# Substitutions in a helical minibinder against a YCII-related protein

The target was a YCII-related domain-containing protein from a Leptospiraceae bacterium, possibly a single domain of it, and the starting design was a 65-residue minibinder.

Target sequence: MKQYMLVQYGFEKPTPEIMSEWKKWFDAIGARTVEQKGITATSVLDSSGMQNITADLERATGYTILTAESMQEAQSIAIQCPFITSISIFELAG

Starting design: QDPLALFDPETLEALLRFEREDMEEIRRLAAQGPDGIEEARRKLRRMIAMLNFFIRQMRFYEELQ

Predicted complex (target, then binder):
Amino acid sequence: MKQYMLVQYGFEKPTPEIMSEWKKWFDAIGARTVEQKGITATSVLDSSGMQNITADLERATGYTILTAESMQEAQSIAIQCPFITSISIFELAG
Amino acid sequence: QDPLALFDPETLEALLRFEREDMEEIRRLAAQGPDGIEEARRKLRRMIAMLNFFIRQMRFYEELQ
Repeated sequence: MKQYMLVQYGFEKPTPEIMSEWKKWFDAIGARTVEQKGITATSVLDSSGMQNITADLERATGYTILTAESMQEAQSIAIQCPFITSISIFELAG
Repeated sequence: QDPLALFDPETLEALLRFEREDMEEIRRLAAQGPDGIEEARRKLRRMIAMLNFFIRQMRFYEELQ
């Protein structure tokens, strides 16, 4: 078993329908869940300096660390995520 | 401040329904001896994490107003 960090991007006002889709995804992950938190602020520092990412469709809005046997399995879980813009998948060093 | 005041009635009702459903399963697991109690604790942690996730999303919406 390895750990994968999934970071979802984009924000949309929660509705019962959106909340229901997220609940289904969290329930499907179930006991694989190691940690989950919302992300409230994003800054990027590069050679051009510090930029705050505030646009609703571009900012990171949460992460989930889960267990899976492979990157392929983590990807199959990520495909089911009701993300707004995108979801990044990182394999964490063991 | 009251984080639940951020939810309109329909959205709050959905959140409360999810919580009731999860608590029913948590109570069932907790009745199954020591292994069930440990599983119930894990599911309770996940329910709390999900609640906090939705609260953060609603706070973002309020802050944009």

The binder met the target with two helices. On the first, E10 and A14 lay against target P16, while T11, L15 and F18 gathered around target M19. Binder F18 also reached target S20 and K23, and binder D22 formed a salt bridge with K23 while sitting near the like charge of target D27.

On the second helix, R46 hydrogen-bonded to the backbone of target G30, and M50, F53 and F54 covered a helical face formed by target M19, W22, K23 and F26. Further along, binder Q57, M58, F60 and Y61 met the target loop carrying F11, K13 and P14.

All structures and binding outcomes here are computational predictions, and none was measured. Each design was built on the running best and compared with it.

## Design 1: F53L

F53L lowered computed binding. On the second helix, the phenylalanine had rested against target W22 and F26, and leucine still reached both. A smaller, non-aromatic side chain probably covered these rings less fully. New contacts appeared elsewhere, including binder F7 with target P14, but binder F60 lost target F11 and binder Y61 lost target K13. The starting design remained the running best.

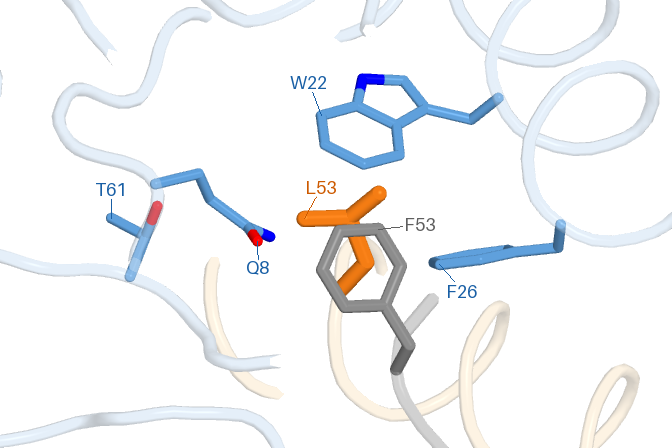
F53L near target Q8, W22, F26 and T61, with the old side chain in gray, the new one in orange and target residues in blue. Each close-up shows one of several predicted models, with close polar atoms joined by dashes; the discussion ignores those that don't recur across predictions.

## Design 2: R56N

Computed binding went up with R56N. This second-helix position lay at the margin of the interface, where arginine and asparagine alike only grazed target T40. Replacing a long, charged side chain with a short, neutral one made no new contact that would explain the gain. R56N was carried forward in the new running best.

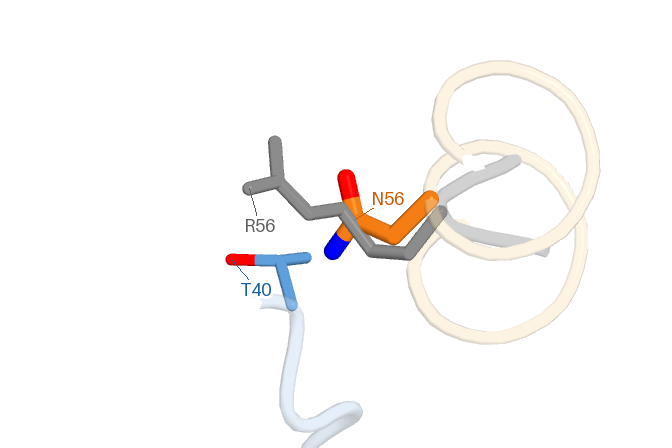
R56N beside target T40.

## Design 3: A49P

A49P was predicted to be harmful. Neither residue made more than glancing contact with target Q36, so the likelier cause lay in the binder's second helix. Proline lacks the backbone NH needed for a helical hydrogen bond and tends to bend a helix when placed in its middle. Among the accompanying shifts, binder K43 came near the like charge of target K23, and binder Y61 lost target F11. Alanine stayed.

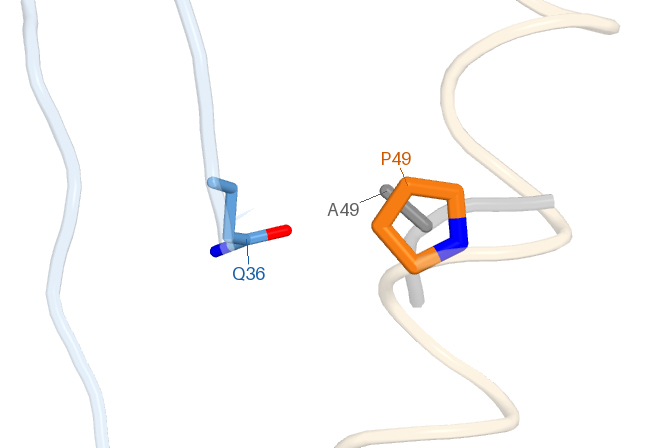
A49P next to target Q36.

## Design 4: F54L

With F54L, computed binding fell sharply. The second-helix phenylalanine had bridged target M19 and W22, whereas leucine reached only M19. Leucine is also hydrophobic, so the result suggested that the size and flat shape of the ring mattered for engaging the tryptophan. A new contact between binder A49 and target Q36 did not compensate, and F54 was retained.

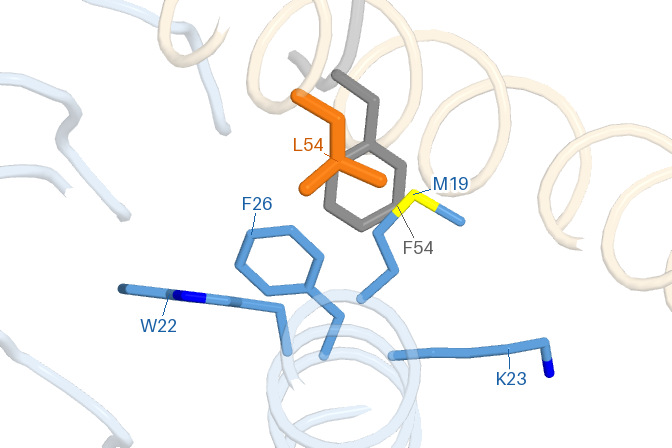
F54L among target M19, W22, K23 and F26.

## Design 5: L15Q

L15Q was predicted to be very harmful. Glutamine still touched target M19 from the first helix, but it put a polar amide against a nonpolar side chain, where the cost of shedding water was probably not repaid. The second helix shifted too: binder F60 and L64 lost target F11, and binder Q57 lost target P14. The substitution was dropped.

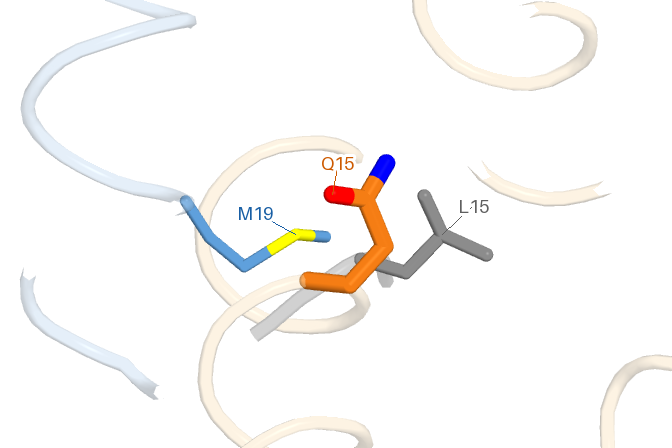
L15Q against target M19.

## Design 6: E10P/Y61W

Together, E10P and Y61W raised computed binding. Proline lay by target P16, as glutamate had, and tryptophan kept the tyrosine's contacts with target F11 and K13. The larger indole may have covered more of that loop. Proline removed a charge beside a nonpolar residue, and it is usually easier to accommodate near the start of a helix, as here, than in the middle. Neither substitution was tried alone, so the credit could not be divided. Both joined R56N in the running best.

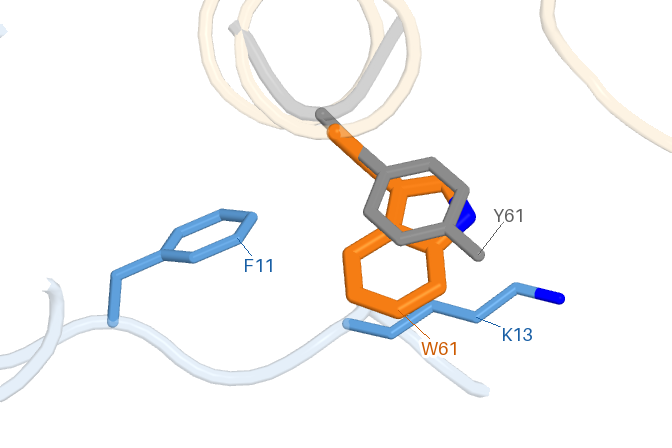
Y61W with target F11 and K13.

## Design 7: T11I

T11I left computed binding about level. Early in the first helix, threonine had touched target T15, P16 and M19, while isoleucine kept only M19. A more hydrophobic contact with the methionine may have offset the narrower footprint. The running best was unchanged.

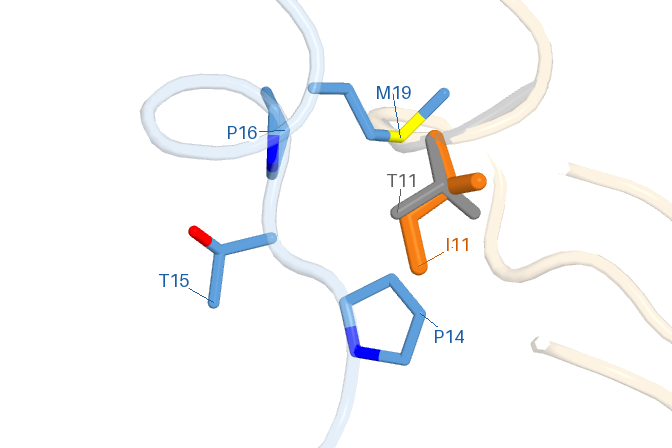
T11I near target P14, T15, P16 and M19.

## Design 8: F54Y

Computed binding dropped steeply with F54Y. Tyrosine stayed against target M19 and hydrogen-bonded to its backbone, but it lost target W22. Binder R46 also lost its hydrogen bond to target G30. Accommodating the hydroxyl may have displaced the ring, and as with leucine, the decline coincided with losing the tryptophan. A new hydrogen bond was not enough to make up for the disturbed packing, so phenylalanine stayed.

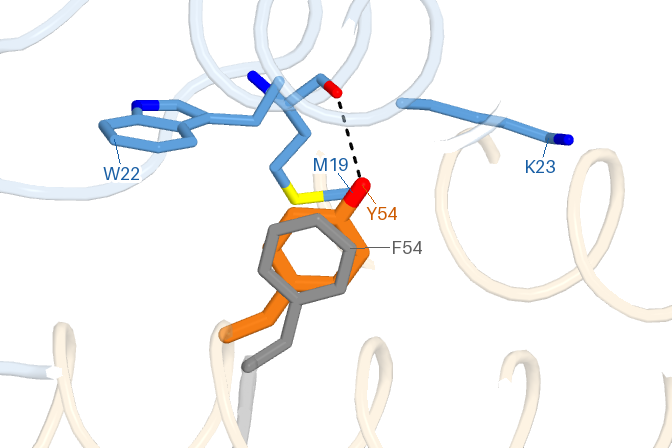
F54Y beside target M19, W22 and K23.

## Design 9: A14W/L15V

The pair A14W/L15V was predicted to do substantial harm. Alanine had touched only target P16, whereas tryptophan spread across P16, M19, S20 and K23. Valine kept the leucine's contact with M19. Meanwhile, binder F18, one turn along the first helix, lost M19 and S20.

The tryptophan may therefore have crowded out a useful neighbor. Valine, shorter than leucine and less favorable in helices, could also have been responsible. Neither substitution was kept.

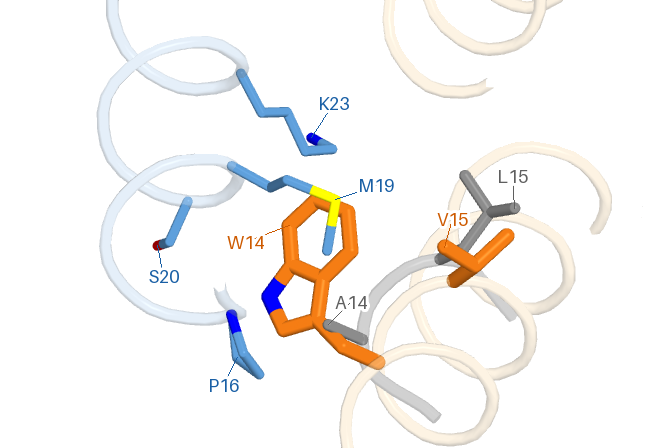
A14W/L15V facing target P16, M19, S20 and K23.

## Design 10: F18N

F18N brought computed binding down. The ring had extended from the first helix over target M19, S20 and K23, and the small, polar asparagine reached only K23. This probably uncovered nonpolar surface on the target helix. Binder R46 also lost its bond to target G30, and binder W61 lost target F11. The running best kept F18.

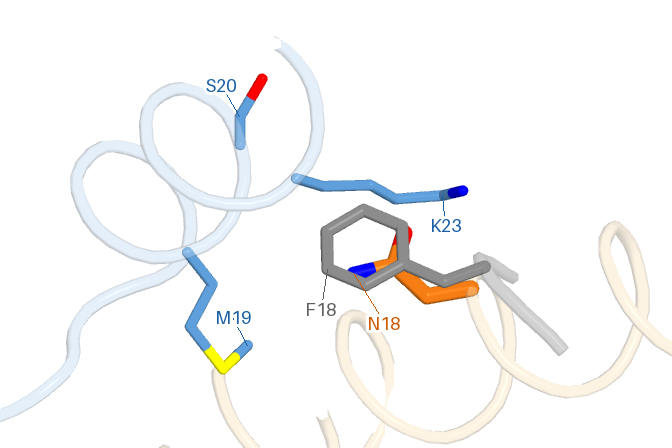
F18N alongside target M19, S20 and K23.

## Design 11: T11Q

T11Q was predicted to be helpful. Like isoleucine, glutamine held on to target M19 and gave up the threonine's contacts with target T15 and P16. Unlike isoleucine, it formed a hydrogen bond to the backbone of target P14, which plausibly explained the difference. Glutamine's methylene groups can lie against a nonpolar neighbor while its amide reaches a backbone carbonyl, a partner it had not found at binder position 15. The running best now carried E10P/T11Q/R56N/Y61W.

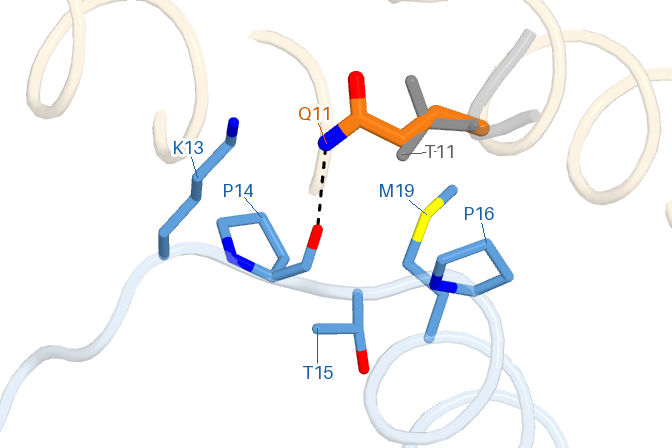
T11Q near target K13, P14, T15, P16 and M19.

## Design 12: M58A/F60L

M58A/F60L was predicted to be harmless, though it brought no gain. Late in the second helix, alanine gave up most of the methionine's contact with target P14, while binder Q57 came into contact with that proline. Leucine at 60 kept target F11 and exchanged target R59 for T61. This region seemed able to rearrange around smaller nonpolar residues, although opposing effects of the two substitutions could have canceled. The pair was not carried forward.

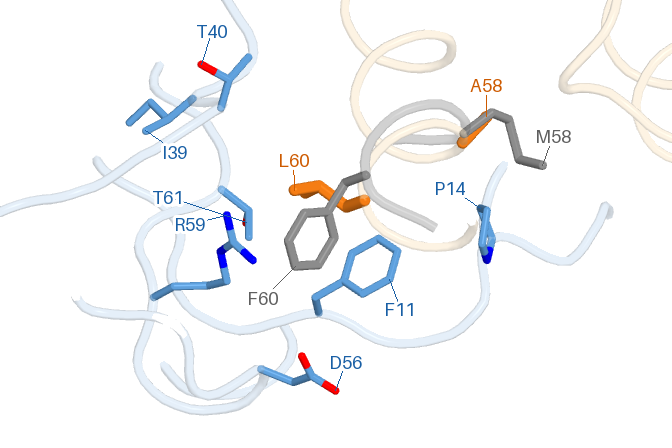
M58A/F60L with target F11, P14, I39, T40, D56, R59 and T61.

## Design 13: D8E

Computed binding hardly moved with D8E. In the loop before the first helix, aspartate had made only marginal contact with target K13, and the longer glutamate formed a salt bridge with it. Other contacts appeared too, including binder A14 with target M19. Salt bridges at an interface's edge often yield little, because water already solvates both charges well, and that may have applied here. D8 stayed.

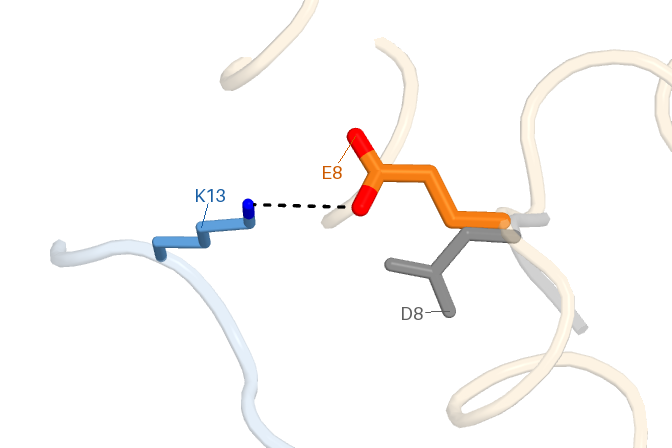
D8E beside target K13.

## Design 14: F54L

Made on the current running best, F54L lowered computed binding, though less severely than in design 4. Leucine again kept target M19 and lost W22. Binder F7 gained M19, and binder Q11 took up target P16 as binder A14 left it. The substitutions adopted in the meantime had evidently not removed the preference for phenylalanine, which was retained.

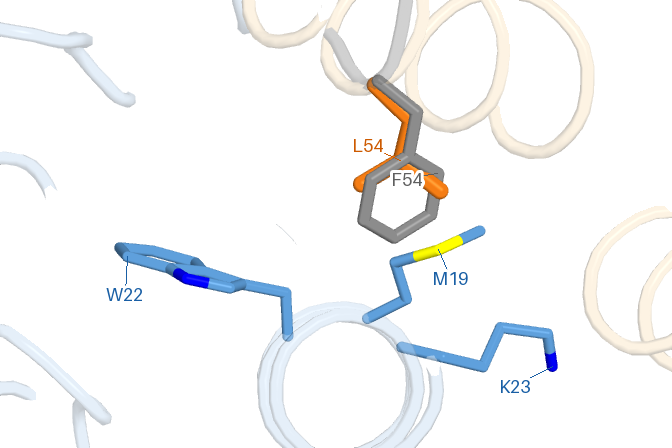
F54L near target M19, W22 and K23.

## Design 15: F53W

F53W made no appreciable difference to computed binding. Tryptophan preserved the contacts with target W22 and F26 and extended to target K37, while binder L64 picked up target D56. Taken with the decline for leucine, this suggested that position 53 favored an aromatic ring and had room for a larger one, with no reward for the extra reach. The running best kept F53.

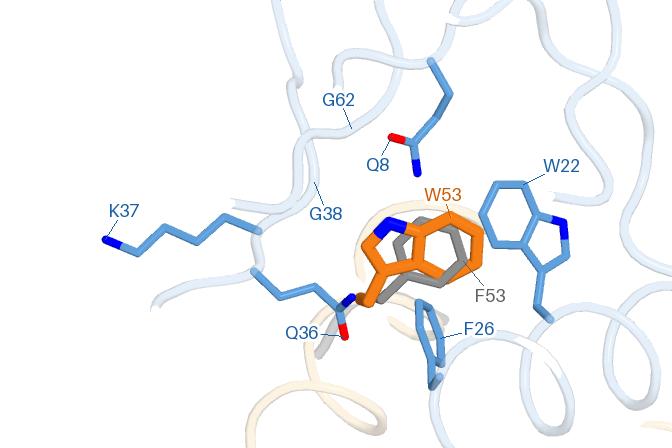
F53W among target Q8, W22, F26, Q36, K37, G38 and G62.

## Design 16: F54V/W61D

Computed binding went down heavily with F54V/W61D. The complex could not be modelled reliably, so the new residues' contacts could not be read. The pair removed both the ring that had met target M19 and W22 and the ring that had met target F11 and K13. Earlier results at position 54 made valine a likely contributor, but its share could not be separated from the aspartate's. Both were discarded.

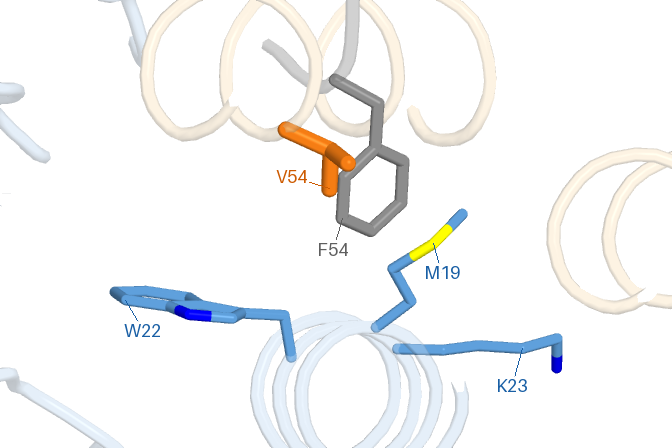
F54V with target M19, W22 and K23, in an uncertain pose.

## Design 17: F60E/W61D

F60E/W61D was predicted to be harmful. Target R59 and K13 might have seemed natural partners for acids, but neither new residue paired with them. Glutamate made no consistent target contact, and aspartate touched target A41 instead. Target F11 lost both aromatic neighbors as well as binder L64, so the loss of nonpolar cover was the likely cost. A new salt bridge between binder D8 and target K13 did not make up for it, and the running best stood.

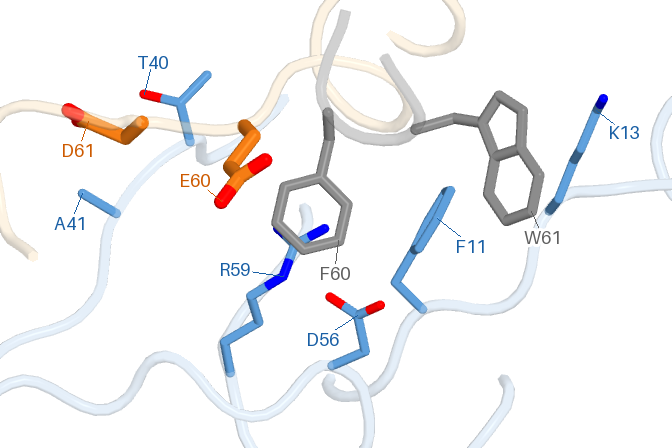
F60E/W61D near target F11, K13, T40, A41, D56 and R59.

## Design 18: P10F

P10F was predicted to be harmless, with computed binding essentially unchanged. In this comparison, both proline and phenylalanine only brushed target P16 from the start of the first helix. Extra hydrophobic bulk apparently found little to cover, and proline did not seem essential. P10 was kept.

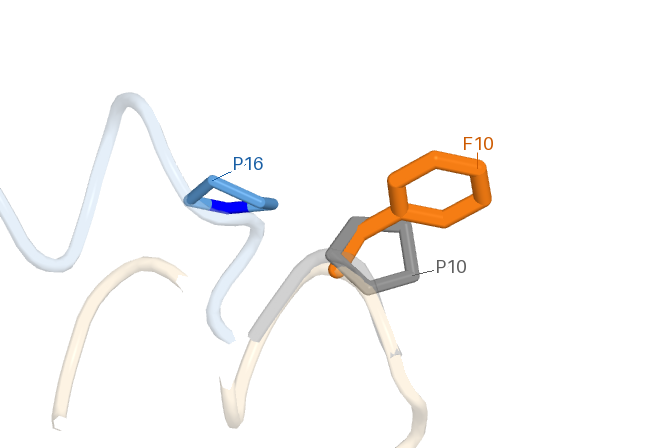
P10F next to target P16.

## The final design and what the target favors

The best design overall was design 11, which carried E10P/T11Q/R56N/Y61W. Its computed binding was far above that of the starting design, and its interface was predicted with confidence.

Final design: QDPLALFDPPQLEALLRFEREDMEEIRRLAAQGPDGIEEARRKLRRMIAMLNFFINQMRFWEELQ

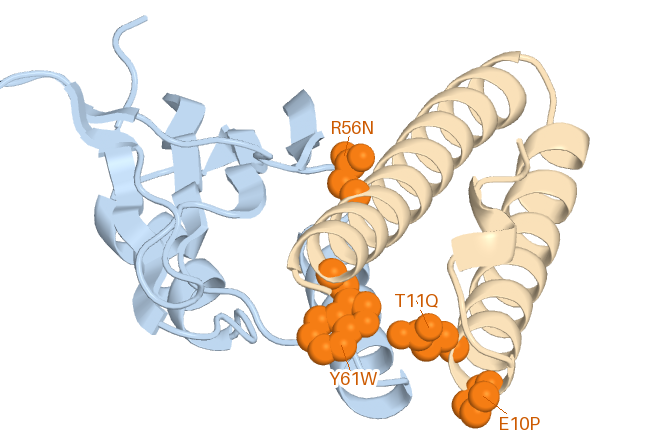
The final complex, with the target in pale blue, the binder in pale orange and side chains that differ from the start as orange spheres.

The predictions favored a nonpolar core over target M19, W22 and F26. Binder position 54 preferred phenylalanine, reaching both M19 and W22, and position 53 accepted phenylalanine or tryptophan. Binder L15 and F18 supplied hydrophobic cover around M19, with the small A14 possibly leaving room for F18. Binder M50, the R46 bond to target G30 and the D22 salt bridge with target K23 persisted in the final design, but were never tested directly.

At the target loop, the predictions favored nonpolar side chains at binder positions 60 and 61 over target F11, and a glutamine at binder position 11 able to reach the backbone of target P14. Asparagine was preferred to arginine at binder position 56, for reasons that stayed unclear. Binder positions 8 and 10, and the pair 58 and 60, tolerated some change.

The models argued against shrinking or hydroxylating binder F54, replacing F53 with leucine, making L15 or F18 polar, combining A14W with L15V, placing proline mid-helix, and putting acids at both 60 and 61. Added contacts did not guarantee a gain, and the designs with higher computed binding all left the hydrophobic core intact.